Side-chain changes in a minibinder directed at thiamine diphosphokinase

The target was thiamine diphosphokinase from Bacillota, the enzyme that converts thiamine to its diphosphate cofactor. Its site combined a hydrophobic helical surface with charged side chains and neighbouring loops, and was faced by the third and fourth helices of a 79-residue minibinder.

Target sequence: MKPAVLVTPLSQEIPHVDNADYIGVDAGCLQILEQGFPLAFGVGDFDSMDPKMLEKLKQRASLTIHPVQKNETDSELALRLCQEKGYSPLILTGGLHGRIDHTIANIRLLMYRYENLILWETSQKMYCLCQGKHTIQNQYKHISFFAIEDSIITLEGFLYPLHQYDLKPDDILTVSNSILNKQAQITIDRGKVLCIESNVR

Starting binder: SEERRRRLEESLKRIKRFYELMVRDGEDPLELLERLGISPEELEEVREALLSEGDFEDLSILGEVRRAIREAEEERRRQ

Backbone model:
């Protein structure tokens, strides 16, 4: 499946993803162009954009202009449209910057609505892992796991290993772990976990 | 500010030349950066002007030049 990189106005450095389409959320369209990526299409209400600028942008890319509504954010609309178009994974940039209530909303979309969503920023990324065995490459200084639901996990190749540990949603034991070598493995016998890889401090 | 506009137009011409040499001739972005004498401040000033004018064709060209420079610097750092 073809990846989609959804770029918000709060995006910083857009990750290069092979064979991906880049979708602008509102003024995120400008971020895509400014960083030299091909703009596939745009989504949002574009209400903060100068009308002359918006008309010029329409000449360059297809825009899905969404009327102002209170029951769906522009990011939610973009995610839904990209899922309907068959994109996978869905990568949202800028979703962890700005107001904390918007950040929490995006994390909840990741945890409960879009299993193939990755919240990806310059120095960190966040995604979900379901039941099974997962290999994680050593690319970030820190890696943390949080249970979305009651989970049983095994961590191998980490600084702090675990064996069939009962990880509860309120448990913070698995914060700021590290991968020792090139890669490590998490086995999820049951449940679902949120994974956060970070270089921030 | 006719002088500022003329200076920015000259900067844009050098940036477009950078792009042509990079894409058409496959020249190394770090060599082009030094040879054409393009500064980070100059790139930012042109970006702001192109954005404010809504010149998205040239803005995209500038974006590709800036990204190529960044990627070349990252590759050198890994070596």
């Amino acid at each position: 499946m073809k990846p989609a990189v959804l770029v918000t106005p709060l995006s910083q450095e857009i990750p290069h993803v092979d064979n991906a389409d880049y979708i602008g959320v509102d003024a995120g369209c400008l971020q895509i162009l400014e960083q030299g990526f091909p703009l596939a299409f745009g989504v949002g209400d574009f209400d903060s954009m100068d009308p002359k600028m918006l008309e010029k942008l329409k000449q360059r890319a297809s825009l899905t202009i969404h009327p102002v509504q209170k029951n769906e954010t522009d990011s939610e609309l973009a995610l839904r449209l990209c899922q309907e178009k068959g994109y996978s994974p869905l990568i949202l940039t800028g979703g962890l910057h700005g107001r904390i209530d918007h950040t929490i909303a995006n994390i909840r979309l990741l945890m409960y609505r879009y299993e193939n969503l990755i919240l990806w920023e310059t120095s960190q990324k966040m995604y979900c892992l379901c039941q099974g065995k997962h290999t994680i490459q050593n690319q970030y200084k820190h890696i943390s796991f949080f249970a979305i639901e009651d989970s049983i996990i095994t961590l191998e190749g980490f600084l702090y290993p675990l064996h069939q540990y009962d990880l509860k949603p309120d448990d913070i034991l698995t914060v700021s772990n590290s991968i020792l070598n090139k890669q490590a493995q998490i086995t999820i016998d049951r449940g679902k976990v949120l994974c956060i890889e970070s270089n921030v401090r | 500010s006719e002088e500022r506009r003329r200076r920015l137009e000259e900067s844009l011409k050098r940036i477009k030349r950078f792009y042509e040499l990079m894409v058409r001739d496959g020249e190394d972005p770090l060599e082009l950066l030094e040879r054409l004498g393009i500064s980070p401040e100059e790139l930012e000033e042109v970006r702001e002007a192109l954005l404010s004018e809504g010149d998205f064709e040239d803005l995209s060209i500038l974006g590709e030049v800036r990204r190529a420079i960044r990627e070349a610097e990252e590759e050198r750092r890994r070596q």

All structures and outcomes were computed, and none was measured in an assay. Each step was compared with the reference, the best design up to that point.

The first mutation, F56M, replaced a binder phenylalanine that rested against target Leu30, Leu33, Met53, Lys56 and Leu57. Predicted affinity fell. Methionine kept these partners and reached target Arg60, but binder Leu51 and Arg70 lost their packing on target Leu30 and Glu13. The flexible side chain may have held the binder less steadily.

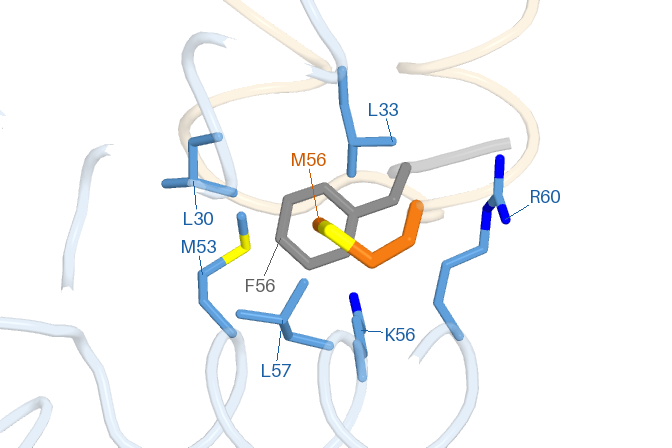
F56M beside target Leu30, Leu33, Met53, Lys56, Leu57 and Arg60, with the old side chain gray, the new one orange and target residues blue. Throughout, dashed lines are the polar contacts of just the one model drawn; the description keeps to bonds found in a majority of the models.

E64S shortened a binder glutamate that lay against target Gly36. Put simply, the binder was predicted to stick less tightly. Serine only grazed Gly36, probably for lack of reach, and binder Arg70 no longer packed against target Glu13.

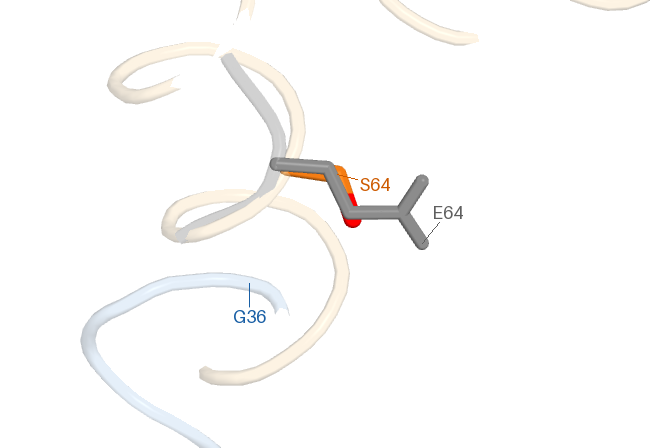
E64S beside target Gly36.

G54A+E57D changed a binder loop glycine that brushed target Lys56 and a glutamate that formed a salt bridge with target Arg60. The pair probably improved binding, according to the prediction, and became the reference. Ala54 nestled against target Met53 and Lys56, while Asp57 kept the bridge. Added packing or a shorter, less mobile acid could have helped, but their effects were not separated.

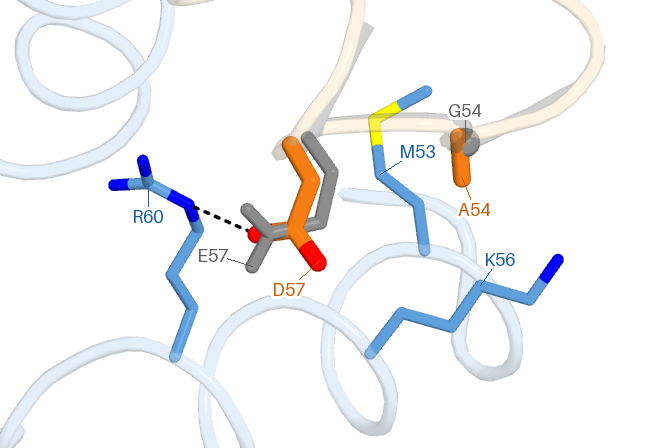
G54A+E57D beside target Met53, Lys56 and Arg60.

L51F+F56W enlarged binder Leu51, which lightly touched target Leu30, Glu34 and Met53, and Phe56 on the hydrophobic patch. It greatly weakened predicted binding. No reliable placement of the binder emerged; the larger rings may have crowded the site.

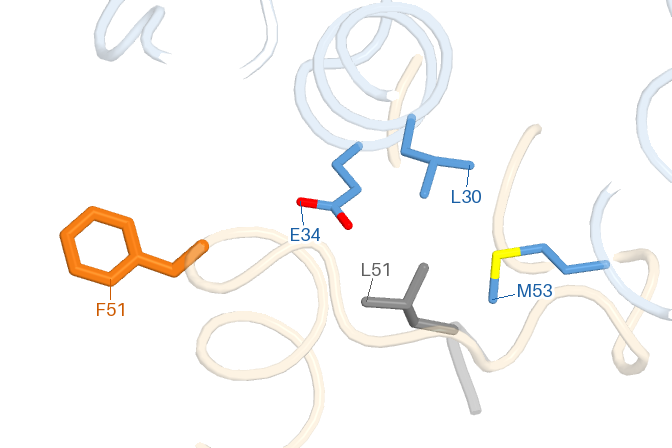
L51F laid onto the earlier pose, beside target Leu30, Glu34 and Met53.

F56V put a small, branched residue in place of the ring covering that patch. When it was introduced, modelled binding was essentially unchanged, and the reference stood. Valine contacted only target Lys56 and Arg60, while binder Glu53 and Ala54 shifted from target Lys56 to Lys52, and binder Arg67 gained packing on target Gln35. The ring was apparently dispensable, perhaps because other contacts compensated.

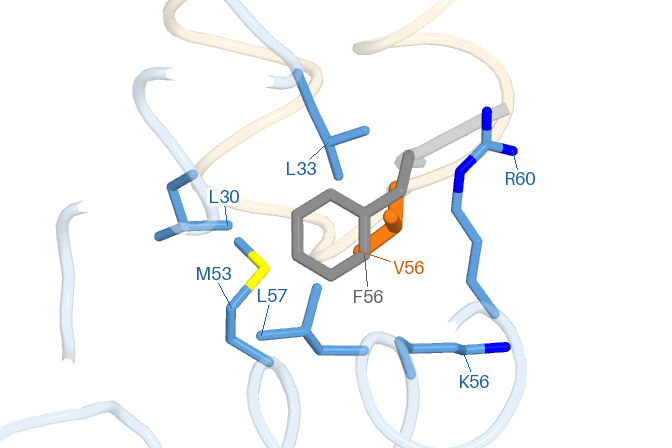
F56V beside target Leu30, Leu33, Met53, Lys56, Leu57 and Arg60.

S60G+R67K altered binder Ser60, hydrogen-bonded to target Arg60, and binder Arg67, which bonded to the backbone of target Gln35 and Gly36 and leaned on Phe37. This variant was predicted to bind far worse and had no dependable pose. Glycine can destabilize a helix, and lysine lacks arginine's broad hydrogen-bonding group, so either might have been responsible.

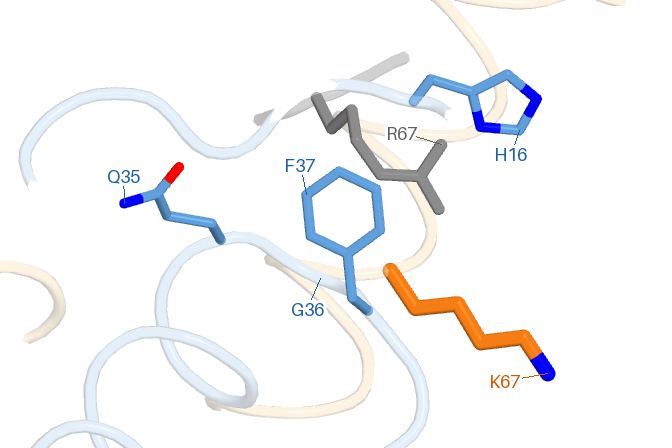
R67K laid onto the earlier pose, beside target His16, Gln35, Gly36 and Phe37.

R47F replaced the binder arginine that formed a salt bridge with target Glu34. The result was a large loss of predicted affinity. Phenylalanine lay against Glu34 but could not pair with its charge, suggesting that packing was no substitute for the bridge.

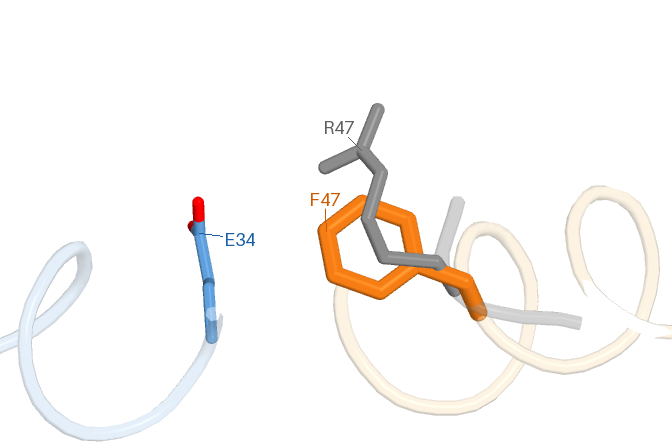
R47F beside target Glu34.

E53D+A54E+E64V+R67F changed binder Glu53, whose backbone bonded to target Lys56; Ala54, against target Met53 and Lys56; and Glu64 and Arg67, both at the target's Gly36 loop. The binder was expected to hold much less tightly, and its position was uncertain. Losing the arginine's hydrogen bonds was one plausible cause among several.

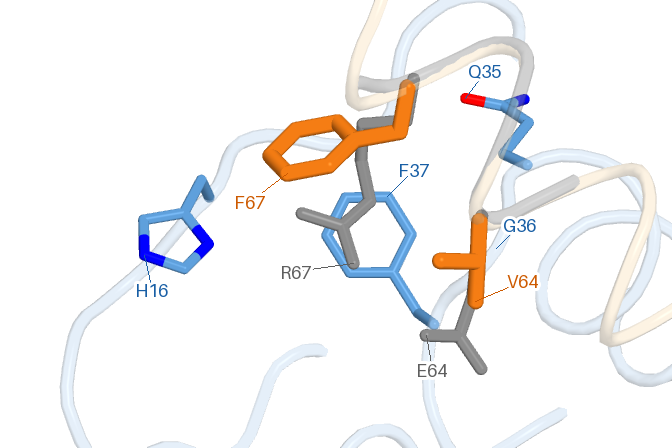
E64V+R67F laid onto the earlier pose, beside target His16, Gln35, Gly36 and Phe37.

E64Y substituted an aromatic ring for the binder glutamate lying on target Gly36. The model indicated that it probably impaired binding. Like serine, tyrosine made only glancing contact, so glutamate's slender chain or its charge may have suited this loop better.

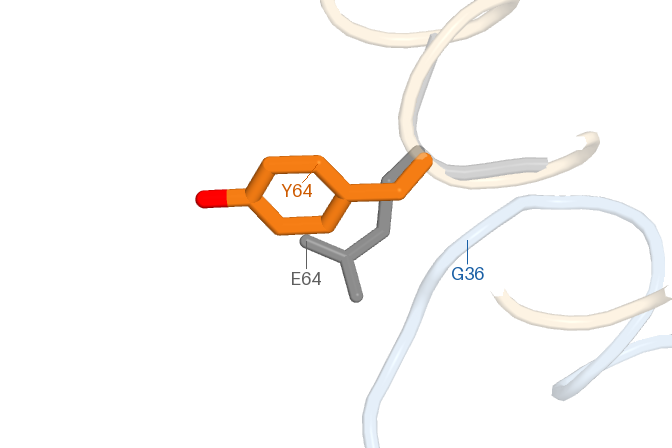
E64Y beside target Gly36.

R47H+A54S+D57S+R67L replaced the binder's salt-bridge partners for target Glu34 and Arg60, the alanine against target Met53 and Lys56, and the arginine at the Gly36 loop. It weakened computed binding. The binder shifted, bringing Leu67 against target His16, Tyr22 and Pro38. Binder His47 bonded to the backbone of target Glu34, while Ser54 and Ser57 rested on target Lys56 and Arg60. These contacts seemingly did not offset the lost bridges and loop bonds.

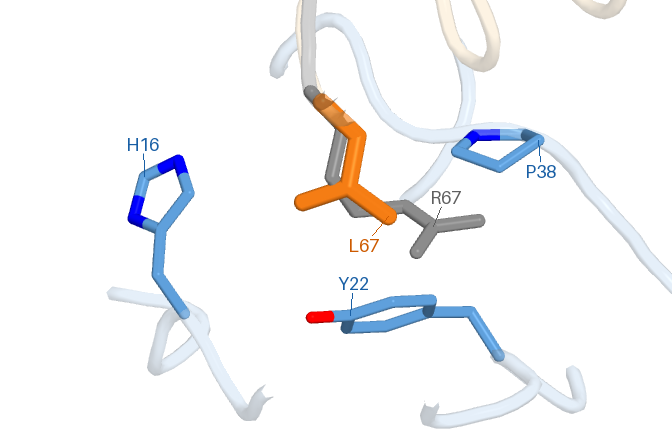
R67L beside target His16, Tyr22 and Pro38, with the old binder laid onto the new pose.

F56P exchanged the ring on the hydrophobic patch, near the start of the binder's fourth helix, for proline. With this mutation, predicted binding improved, and it was carried forward. Pro56 packed against target Met53, Lys56 and Arg60. Binder Ala54 met target Lys52 and took over from Glu53 the backbone hydrogen bond to target Lys56. Binder Ser60 reached target Leu33, although Arg67 lost its bond to target Gln35. Proline is well tolerated in a helix's first turn and may have fixed a favorable backbone shape.

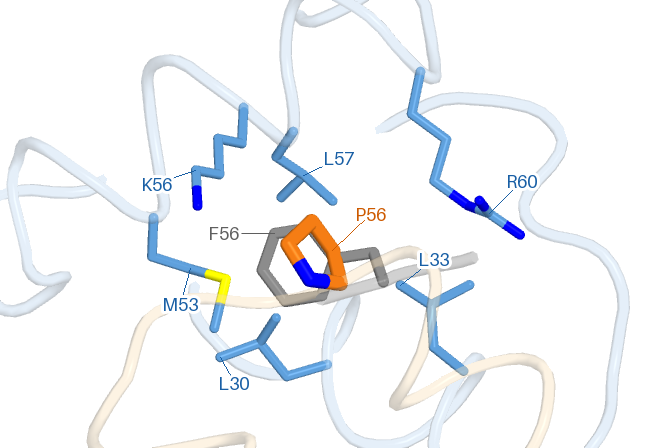
F56P beside target Leu30, Leu33, Met53, Lys56, Leu57 and Arg60.

E53L+R67Y changed binder Glu53, now just brushing target Lys52 and Lys56, and Arg67, bonded to target Gly36 and resting on Phe37. The modelled interface bound far worse. In a different pose, binder Leu53 had no lasting partner, while Tyr67 lay on target Leu30, Leu33, Glu34 and Met53 and bonded to Arg60. The arginine may have been keeping the helix in register.

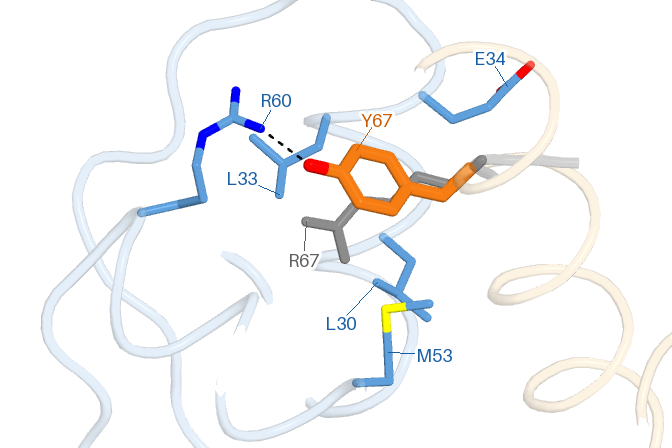
R67Y beside target Leu30, Leu33, Glu34, Met53 and Arg60, with the old binder laid onto the new pose.

D28H+S52E+S60A+R70K changed binder Asp28 and Ser52, neither in steady contact; Ser60, which touched target Leu33 and bonded to Arg60; and Arg70, which grazed target Gln35. Predicted affinity rose, making this the reference. Ala60 kept the Leu33 contact without the hydrogen bond, Lys70 formed a salt bridge with target Glu13, and His28 and Glu52 remained unengaged. The bridge and alanine's preference for helices were plausible contributors, though no mutation was isolated.

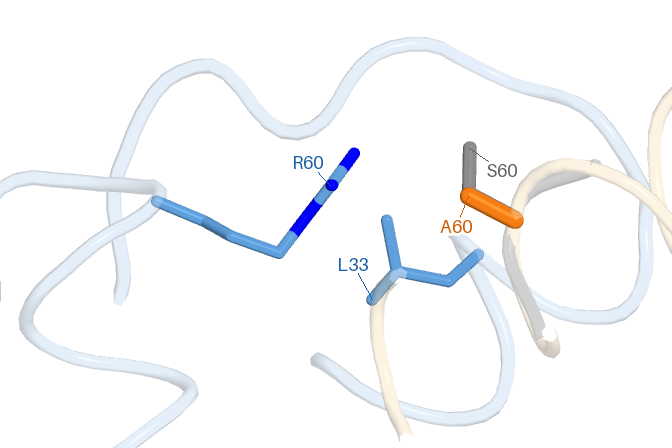
S60A beside target Leu33 and Arg60.

P40H+I69V altered binder residues in the third and fourth helices that had no sustained contact with the target. The binder was predicted to stick far less tightly. Neither new residue engaged the target; binder Ala54 lost its bond to target Lys56, and Leu59 gained contact with target Leu33. The contacts hardly explained so large a loss, which may have arisen within the binder's fold.

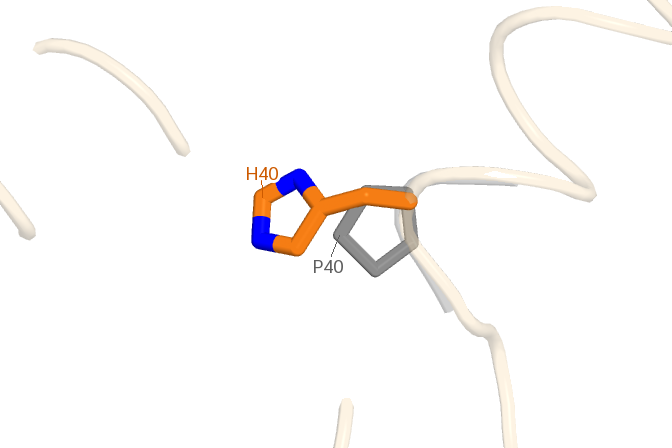
P40H, with no target residue near enough to be drawn.

R47K+L50G+E53Q+K70D changed the binder's partners for target Glu34 and Glu13, along with Leu50, barely reaching target Met53, and Glu53, near target Lys52 and Lys56. The prediction was that binding probably suffered greatly. Lys47 preserved its bridge, but Gly50, Gln53 and Asp70 made no steady contact. Binder Asp55 paired with target Lys56 as Ala54 lost its bond there. Charge reversal near target Glu13 and a glycine within a helix were both possible causes.

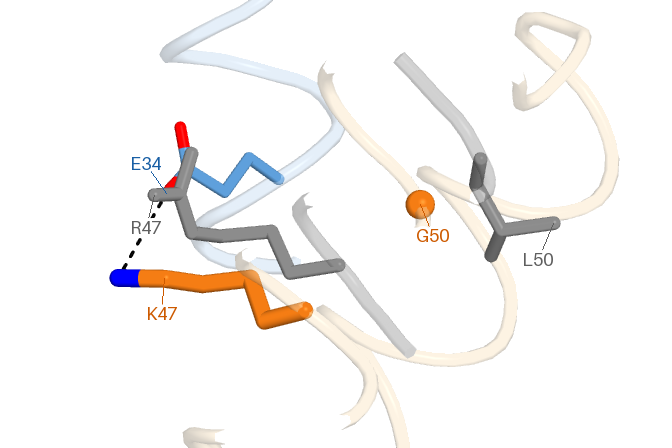
R47K+L50G beside target Glu34.

S11A+R24E changed residues of the binder's first helix that had no steady target partner. It left predicted binding about the same and was not retained. The replacements also stayed clear of the target, which likely explained the indifference.

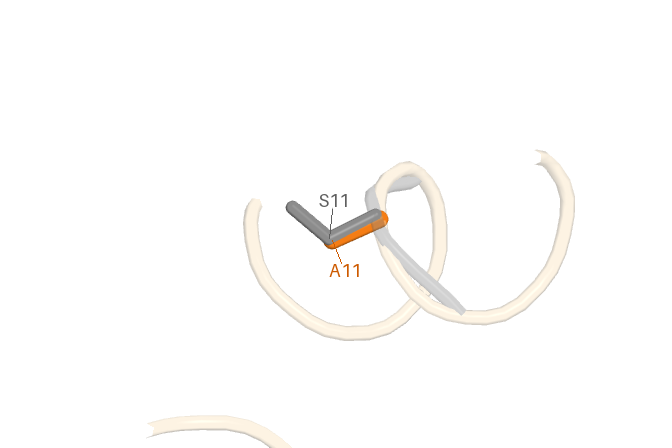
S11A, with no target residue near enough to be drawn.

L51I+R66H replaced binder Leu51, lightly touching target Leu30, Glu34 and Met53, and Arg66, just reaching target Glu34. On its introduction, computed binding was greatly weakened. Ile51 no longer reached Leu30, and His66 had no stable partner. Binder Arg47 lost packing on target Glu34, and Ala54 lost its hold on target Lys52 and Lys56, suggesting that these peripheral residues helped position their neighbours.

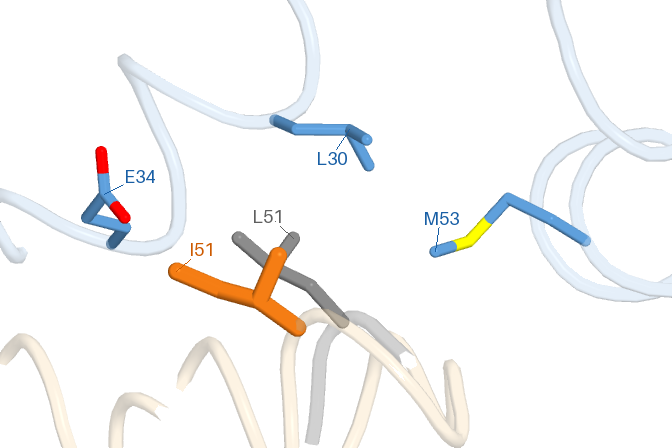
L51I beside target Leu30, Glu34 and Met53.

R47E+A54I+D57H+L59M changed the binder residues bridging to target Glu34 and Arg60, the alanine against target Lys52 and Met53, and Leu59, which lay on target Leu30 and Glu34. The interface was predicted to bind far worse, and no trustworthy pose was found. Repulsion between binder Glu47 and target Glu34 was a likely contributor, though the other mutations could have added to it.

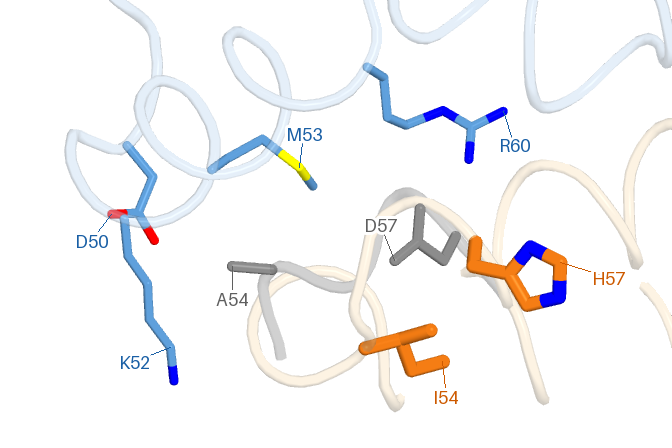
A54I+D57H laid onto the earlier pose, beside target Asp50, Lys52, Met53 and Arg60.

The best design carried D28H+S52E+G54A+F56P+E57D+S60A+R70K. It was predicted to bind far better than the starting binder, with a confidently modelled interface.

Final binder: SEERRRRLEESLKRIKRFYELMVRDGEHPLELLERLGISPEELEEVREALLEEADPDDLAILGEVRRAIKEAEEERRRQ

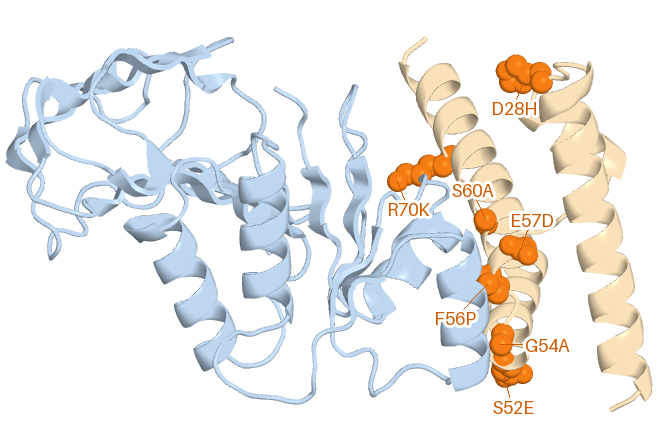
The final complex, with the target pale blue, the binder pale orange and side chains that differ from the start as orange spheres.

The predictions favored a binder with complementary charges around a compact hydrophobic centre: Arg47 for target Glu34, Asp57 for target Arg60 and Lys70 for target Glu13. In the centre, binder Ala54 and Pro56 fitted against target Met53 and Lys56, Leu59 covered target Leu30, and Ala60 met target Leu33. At the target's Gly36 loop, they favored binder Glu64 for packing and Arg67 for backbone hydrogen bonding. Single mutations gave the firmest evidence, supporting proline at binder position 56 and arguing against methionine there, phenylalanine at 47, and serine or tyrosine at 64. Combined mutations suggested, less certainly, avoiding replacement of binder Arg67 or Leu51, acids facing the target's glutamates, glycine within helices, and changes at Pro40 and Ile69, despite their lack of steady target contact.